The target is a lipocalin-like domain-containing protein from Rhodonellum.

Target sequence: MDQGQTEVMAGHFLVGNWTNFEYEMDAFTMEKSKNLASNVYGYSFRKDGTLIQRSNSGWCGTPPVVTSDFQGTWRILGEEVIIEAKYWGGISVQTWKVTQLSNKTLRIEILSSEYREE

Starting antibody Fv, numbered sequentially along each chain: VH: EVQLQQSGPELEKPGASVKISCMASGYTSTNFFFNWVKQSNGKSLEWIGNIFPGNGETRYNQKFKDKATLTVDKSSSTAYMQLKSLTSEDSAVYYCAREEPGEYFILFRVYWGQGTSVTVSS VL: DIVMTQSPATLSVTPGDRVSLSCRASQSIDRYLHWYQQKSHESPRLLIKYGWVSDIPSRFSGSGSGSDFTLSINSVEPEDVGVYYCQNRFSDPLTFGSGTKLEIK

This is the structural model for those sequences.
């Protein structure tokens, strides 16, 4: 087991639940929450380097929003965060630069985004 | 980078059928869908329908359900639209557009084909 | 079918002007609306999806929800000439507005 990696992530400010996404060009903000509401987009980052991505459950271009939880992992690489998560269409791998705007708000700059099939 | 190449211009007589192709290149996934759009008189845009290549599911604007048939060939990454029983009202430019939702609130891309002109002689 | 009404039909401007293009839906579509730009002899290009900014010049912004929507350009450039369309993304059929032509005086 990678005990050192797990302890580093345990203290990371990403740990917790995040929702209320607001998009910019190649970036977005999200707000810390006690829980994730059903059928609302979000992330849950866990101390052990796992995550839950709450996102659209299938192919749909129109409402209503219906979400499912998808498993993923996150890890720190220098000052960057690597997010690998399942979604309705496969697996995505993103590299984030994270800025803490307040104790409840993060800004995520998406440095790269790739995906592959399972 | 995804590129969409549509088949060339068509000149047809009333009553004929035409099949327009839209070939995608430079991609490695089937996690997207093709939309088809009619542009009349260089301005009016109408959504015809879409198709999801993963399972072949289609959605049609009811106005076009008896006019257009959407199909896909997954092995060649090519979408097709057949227009039947052509009339002068079918003369237009027809576009295919590919929508690629990634983690769909972070990445969403749309690529358009160059359009296919269909002219139905009166 | 949801009718998308765009105004004005034509907007003649001088470079540097701030302009607003209007789109009204015949019923509430929440924020499920796209904006497209089509330049002469080109295919349409997605500018704004669901009211979000997506890989476009910062001078473009979208606003509104429910049935009234606005596309704003805070300082028009000559390359912005073209026709702008809104599209309903709330329910099928995914209807378009009739377009607003933006031209330079």
């Amino acid at each position: 087991m990678d005990q050192g990696q797990t302890e580093v992530m345990a203290g990371h400010f990403l740990v917790g639940n995040w929702t209320n996404f607001e998009y910019e060009m190649d970036a977005f903000t999200m707000e810390k929450s006690k829980n994730l509401a059903s059928n609302v987009y979000g992330y849950s980052f866990r101390k052990d380097g796992t995550l839950i991505q709450r996102s659209n459950s299938g192919w749909c271009g129109t409402p209503p929003v219906v979400t499912s939880d998808f498993q993923g992992t996150w890890r720190i690489l220098g000052e960057e965060v690597i997010i690998e998560a399942k979604y309705w269409g496969g697996i995505s791998v993103q590299t984030w630069k994270v800025t803490q705007l307040s104790n409840k708000t993060l800004r995520i700059e998406i440095l790269s985004s790739e995906y592959r099939e399972e | 980078e995804v590129q969409l190449q549509q088949s060339g211009p068509e000149l047809e007589k009333p009553g004929a059928s035409v099949k327009i192709s839209c070939m995608a290149s430079g991609y490695t996934s089937t996690n997207f869908f093709f939309n088809w759009v009619k542009q009349s008189n260089g301005k009016s845009l109408e959504w015809i329908g879409n198709i999801f290549p993963g399972n072949g599911e289609t959605r049609y604007n009811q106005k076009f359900k008896d006019k257009a048939t959407l199909t896909v060939d997954k092995s060649s990454s090519t979408a097709y639209m057949q227009l039947k029983s052509l009339t002068s009202e079918d003369s237009a430019v027809y576009y295919c557009a590919r929508e690629e939702p990634g983690e769909y609130f972070i990445l969403f891309r749309v690529y358009w084909g160059q359009g296919t002109s269909v002219t139905v002689s009166s | 079918d949801i009718v998308m009404t765009q105004s004005p039909a034509t907007l003649s401007v001088t470079p540097g002007d701030r302009v607003s293009l209007s789109c009204r839906a015949s019923q509430s579509i929440d924020r499920y609306l796209h904006w497209y730009q089509q330049k002469s002899h080109e295919s349409p290009r997605l500018l704004i999806k669901y009211g979000w900014v997506s890989d476009i010049p910062s001078r473009f912004s979208g606003s509104g929800s429910g049935s009234d929507f606005t596309l704003s350009i805070n300082s028009v450039e000559p390359e912005d000439v073209g026709v702008y369309y809104c599209q309903n993304r709330f329910s099928d059929p995914l209807t378009f507005g009739s377009g607003t032509k933006l031209e330079i005086k």

All structures and outcomes here are computed, so each verdict reflects a predicted interface score rather than a measured affinity.

The first mutant is L:D55R/L:L94Y (H: and L: mark the antibody's heavy and light chains, and target residues have no prefix). L:D55 sits in CDR-L2, near the like charge of D26, while L:L94 in CDR-L3 grazes T62. The modelled interface deteriorates. Reversing the charge might be expected to relieve repulsion, but no reliable pose emerges to show what either new residue does.

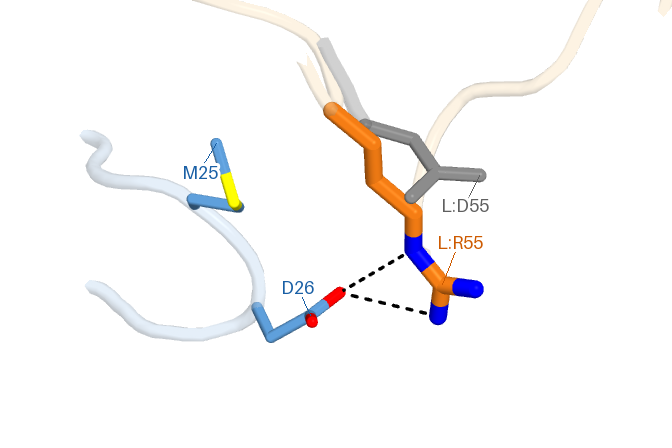
L:D55R beside M25 and D26, with the old side chain gray, the new one orange and target residues blue. These views use one predicted model apiece and draw its polar contacts as dashes; a bond that most other predictions lack is treated as absent in the text.

H:G102I/H:E103S changes CDR-H3. The glycine brushes Y87, W88 and Y115, and the glutamate lies against Q53 and hydrogen-bonds to S92 and Q94. Predicted binding is reduced. The model cannot place this mutant with confidence, though isoleucine may crowd the loop and serine is probably too short to reach the glutamate's partners.

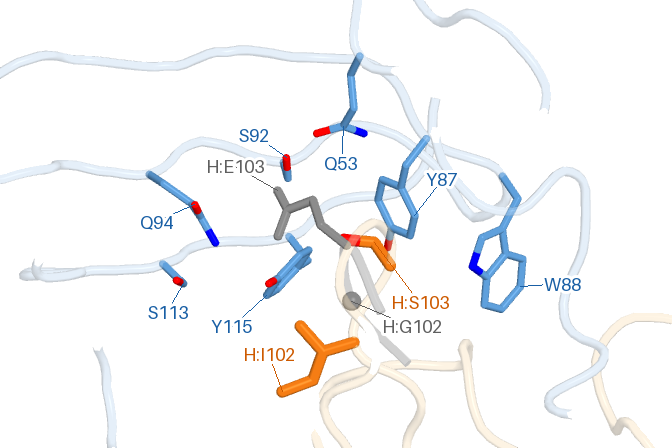
H:G102I/H:E103S among Q53, Y87, W88, S92, Q94 and Y115.

In H:E57Y/H:Y104L, the CDR-H2 glutamate has no lasting contact, whereas the CDR-H3 tyrosine rests on Y41 and S55. This mutant is inferior by the score. Its pose is also uncertain, so the loss of a flat ring against Y41 is only a possible explanation.

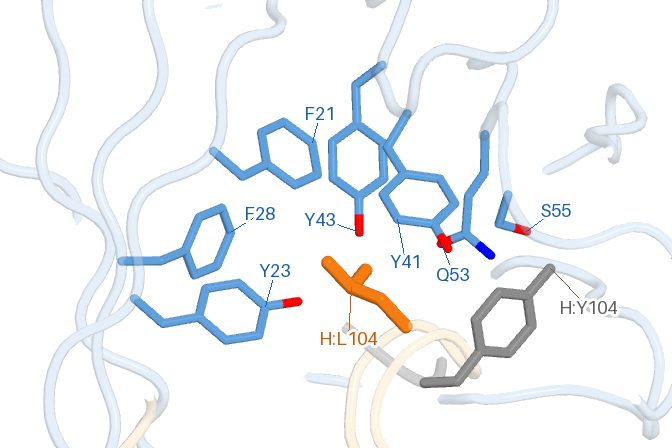
H:Y104L laid onto the parent's pose, near F21, Y41, Y43 and S55.

H:E100I/H:E103D replaces a CDR-H3 glutamate that makes no consistent contact and shortens the one bonded to S92 and Q94. The pair is computed to be unfavorable, and no dependable pose results. Aspartate keeps the charge, so reach may matter at H:103, although H:E100I could also be responsible.

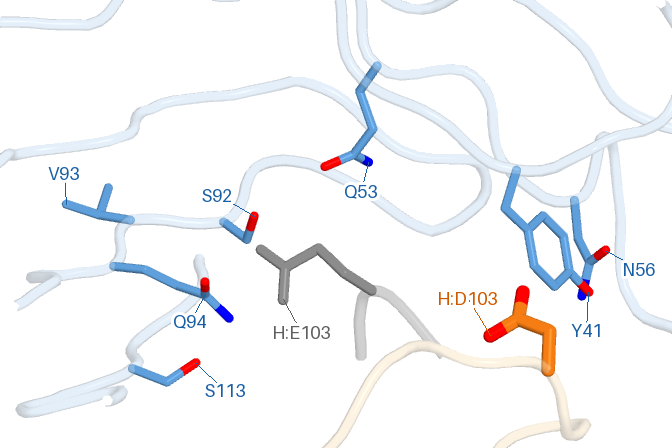
H:E103D laid onto the parent's pose, near Q53, S92 and Q94.

Next comes H:Y104F/H:I106Y, at the tyrosine resting on Y41 and S55 and a CDR-H3 isoleucine touching Y23. The modelled interface improves greatly, and this mutant becomes the parent. H:F104 nestles among F21, Y41, Y43, Q53 and S55, H:Y106 meets F21 and Y23, and H:E103 gains contact with Y115. The two rings probably fill this aromatic patch more completely, though their contributions are not separated here.

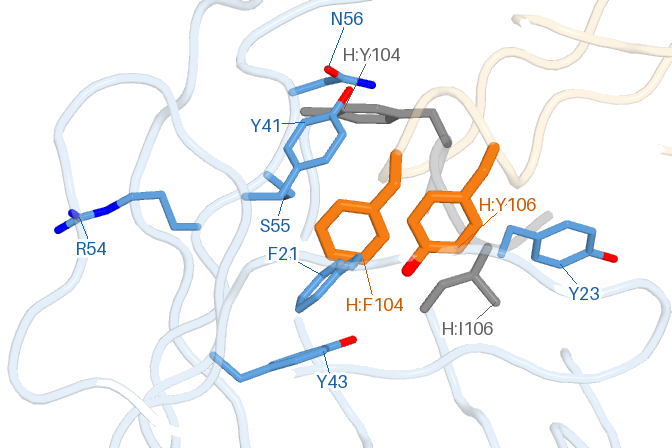
H:Y104F/H:I106Y with F21, Y23, Y41, Y43 and S55.

H:F108T/L:V53I alters a CDR-H3 phenylalanine with no stable target contact and a CDR-L2 valine lying on M25. Predicted binding is improved, and both mutations are kept. H:T108 still makes no regular contact, while L:I53 leans on Y23. Elsewhere, H:E57 meets W59 and H:F105 meets P63. The longer isoleucine may suit the tyrosine's face, or the threonine may let CDR-H3 settle differently.

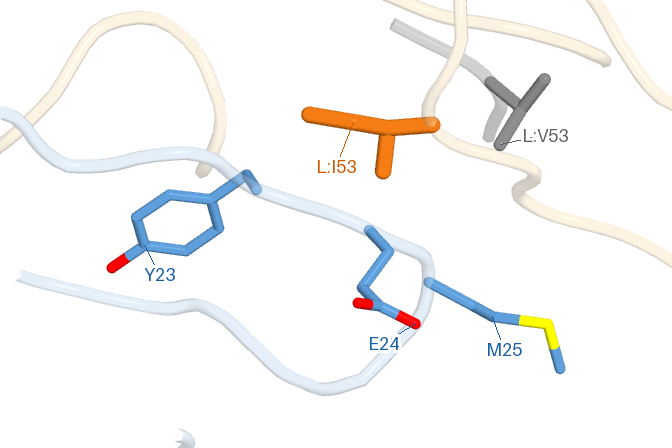
L:V53I beside Y23, E24 and M25.

In H:S29F/H:G102T, the CDR-H1 serine skims E117, and the glycine's backbone hydrogen-bonds to W88. The modelled interface deteriorates sharply. H:F29 finds no steady partner, H:T102 bonds to the backbone of C60, and the pose shifts. New contacts form with Y115, W59 and E22, but H:N31 leaves G89, H:P101 leaves W59 and H:E103 loses its packing against Q53. Together with the earlier isoleucine, this suggests that H:102 has little room for a branched side chain, although neither was tested alone.

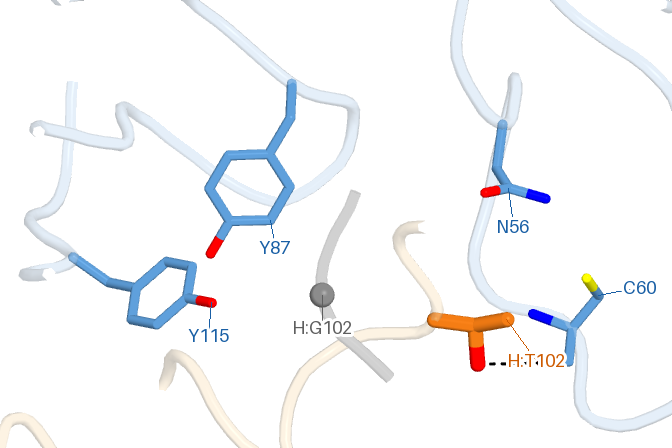
H:G102T with N56, C60, Y87 and Y115.

H:S29A/H:F104Y trims the serine near E117 and restores the hydroxyl to the ring among F21, Y41, Y43, Q53 and S55. Predicted binding is essentially unchanged, so the parent stays. H:A29 makes a backbone hydrogen bond to E117, and H:Y104 keeps the ring's contacts while adding a bond to Y43. Either ring seems to fit, which hints that the earlier large gain owed more to H:I106Y.

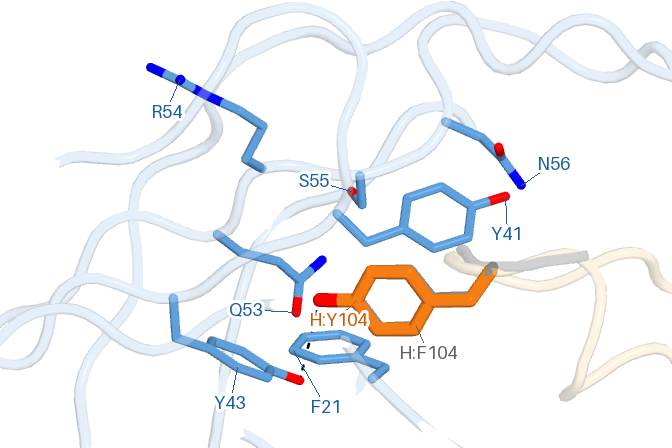
H:F104Y among F21, Y41, Y43, Q53 and S55.

H:T28S/L:W52Y changes two residues with only glancing contacts, the CDR-H1 threonine with E117 and the CDR-L2 tryptophan with Y23. The result is superior by the score and becomes the parent. H:S28 has no persistent contact, but L:Y52 hydrogen-bonds to E22. A hydroxyl is a good partner for a carboxylate, making this bond a plausible, though unproven, source of the gain.

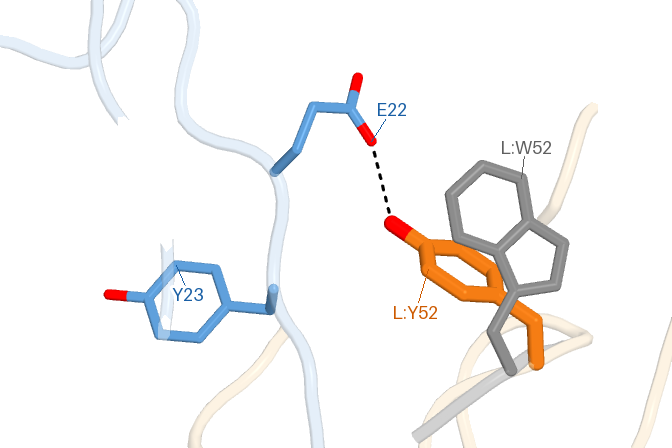
L:W52Y beside E22 and Y23.

H:F52Y/H:F104L takes on the CDR-H2 ring that lies against W59 and W88, along with the CDR-H3 ring in the aromatic patch. The combination is computed to be unfavorable. H:Y52 keeps both tryptophans. H:L104 touches F21, Y23, Y41 and S55 but loses Y43 and Q53, and the bond from L:Y52 to E22 disappears. Both mutants with leucine at H:104 fall behind their parents, suggesting that it fills the site less well than a ring.

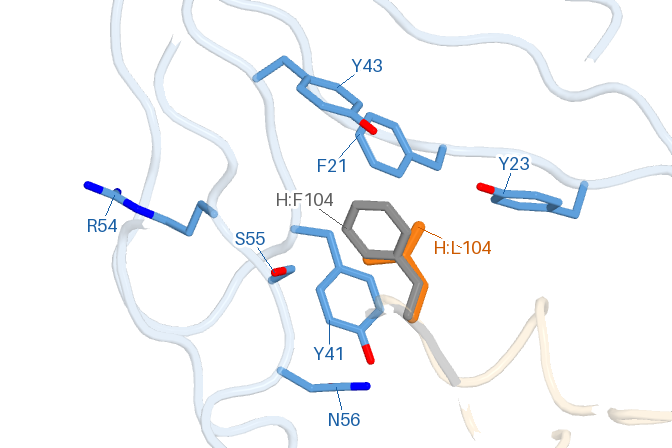
H:F104L with F21, Y23, Y41, Y43 and S55.

In H:S29D/H:Y106F, the serine sits at the fringe of E117 and the tyrosine presses on Y23 and Y41. The score hardly moves, and the parent is retained. H:D29 brings a like charge near E117, while H:F106 contacts F21, Y23 and F28. H:E103 gains a bond to Q94. L:Y52 trades its E22 bond for contact with A27, and L:I53 trades Y23 for a backbone bond with M25. These changes may offset one another, and the hydroxyl at H:106 appears dispensable.

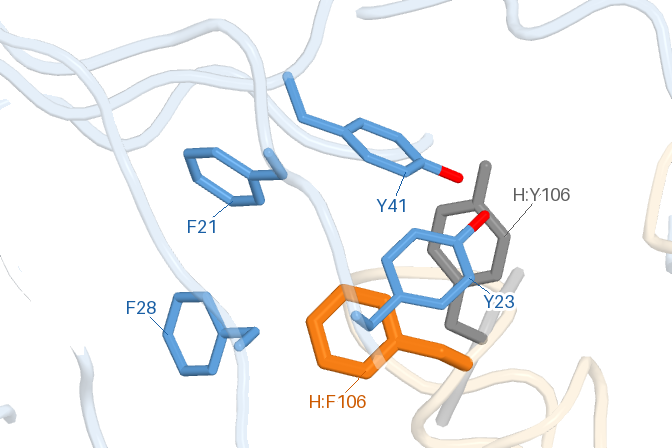
H:Y106F with F21, Y23, F28 and Y41.

H:F105I/L:S54R replaces a CDR-H3 ring that covers N56, G61, T62 and V65 and bonds to Y41 through its backbone, plus a CDR-L2 serine resting on M25. Predicted binding stays about level, and neither mutation is kept. H:I105 preserves the backbone bond and packs against Y41 instead, while L:R54 only brushes M25. The backbone bond and some hydrophobic bulk may be enough at H:105.

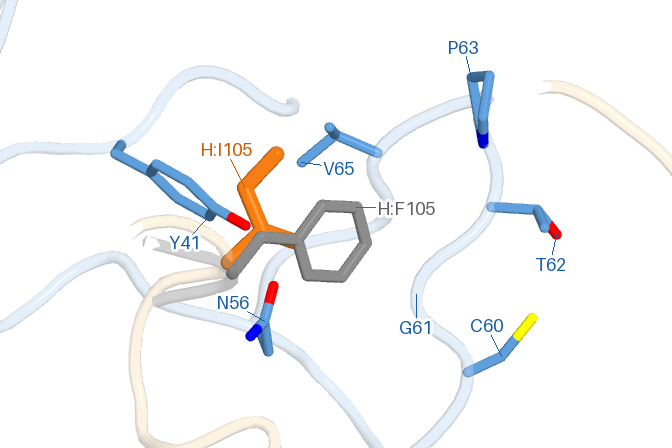
H:F105I near Y41, N56, G61, T62 and V65.

H:E103S/L:I56M revisits the glutamate, which now packs against Q53, Y87 and Y115, hydrogen-bonds to S92 and Y115, and holds N56 through its backbone. L:I56, in CDR-L2, just reaches M25. The modelled interface deteriorates. L:M56 remains marginal, and H:S103 keeps N56 and Y87 and bonds to Q53, but loses S92 and Y115. H:R59 and H:F105 pick up C60, while H:F105 leaves T62 and V65 and L:Y52 releases E22. Every mutant that shortens H:103 fares worse, which points to a need for glutamate's reach, though each carries a second mutation.

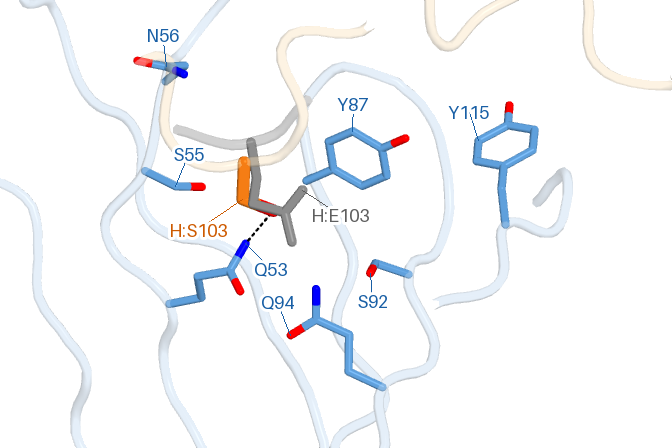
H:E103S among Q53, N56, Y87, S92 and Y115.

H:F105N/H:Y106N puts small amides in place of two rings, one over N56, G61, T62 and V65 and the other against Y23 and Y41. This mutant is far inferior by the score. H:N105 instead touches F28 and bonds to Y43 and Q94, and H:N106 lies against I110. H:N31 gains Y87 and L:Y52 gains Y23, but packing is lost between H:E103 and Q53 and between L:I53 and Y23. The loop appears displaced, probably because polar amides cannot replace the hydrophobic surface that seated it.

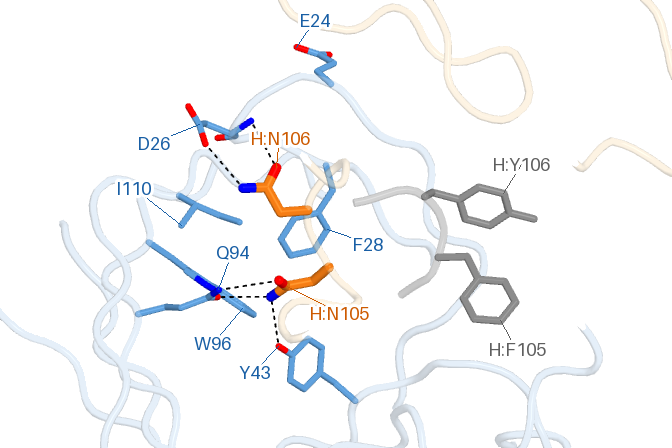
H:F105N/H:Y106N with the parent laid onto the mutant's pose, near F28, Y43, Q94 and I110.

The best design overall carries H:Y104F/H:I106Y, H:F108T/L:V53I and H:T28S/L:W52Y. Its interface is confidently modelled, and its predicted binding is much improved over the start.

Final sequence: VH: EVQLQQSGPELEKPGASVKISCMASGYSSTNFFFNWVKQSNGKSLEWIGNIFPGNGETRYNQKFKDKATLTVDKSSSTAYMQLKSLTSEDSAVYYCAREEPGEFFYLTRVYWGQGTSVTVSS VL: DIVMTQSPATLSVTPGDRVSLSCRASQSIDRYLHWYQQKSHESPRLLIKYGYISDIPSRFSGSGSGSDFTLSINSVEPEDVGVYYCQNRFSDPLTFGSGTKLEIK

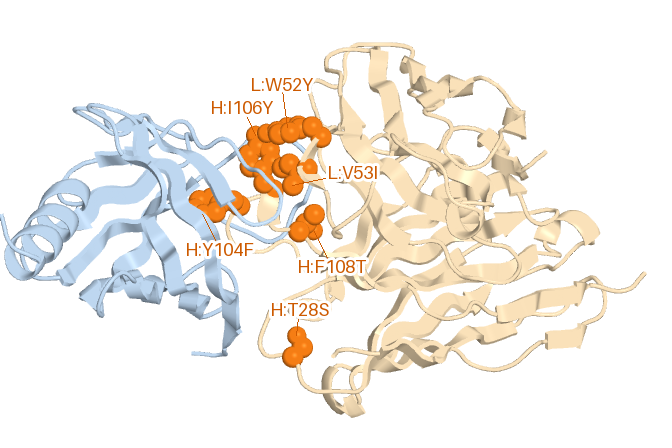
The final complex, with the target pale blue, the antibody pale orange and side chains that differ from the start as orange spheres.

For this target, the predictions favor an interface centered on CDR-H3. They favor glycine at H:102 beside W88, and glutamate at H:103, long enough to reach S92 and Y115. The patch formed by F21, Y23, Y41 and Y43 suits aromatic rings at H:104 and H:106, with phenylalanine and tyrosine scoring similarly. H:105, whose backbone bonds to Y41, accepts phenylalanine or isoleucine.

Around this core, H:F33, H:N50, H:F52, H:E57 and H:P101 cover W59, with H:F52 and H:P101 also meeting W88. L:Y32 and L:F90 rest on P63, and L:R31 forms a salt bridge with E22. In CDR-L2, the models favor a tyrosine at L:52 that bonds to E22 and an isoleucine at L:53 against Y23.

Since all mutations come in pairs, single-position preferences remain inferences. With that caution, the predictions argue against branched residues at H:102, shorter ones at H:103, leucine at H:104, and small polar residues at H:105 and H:106 together.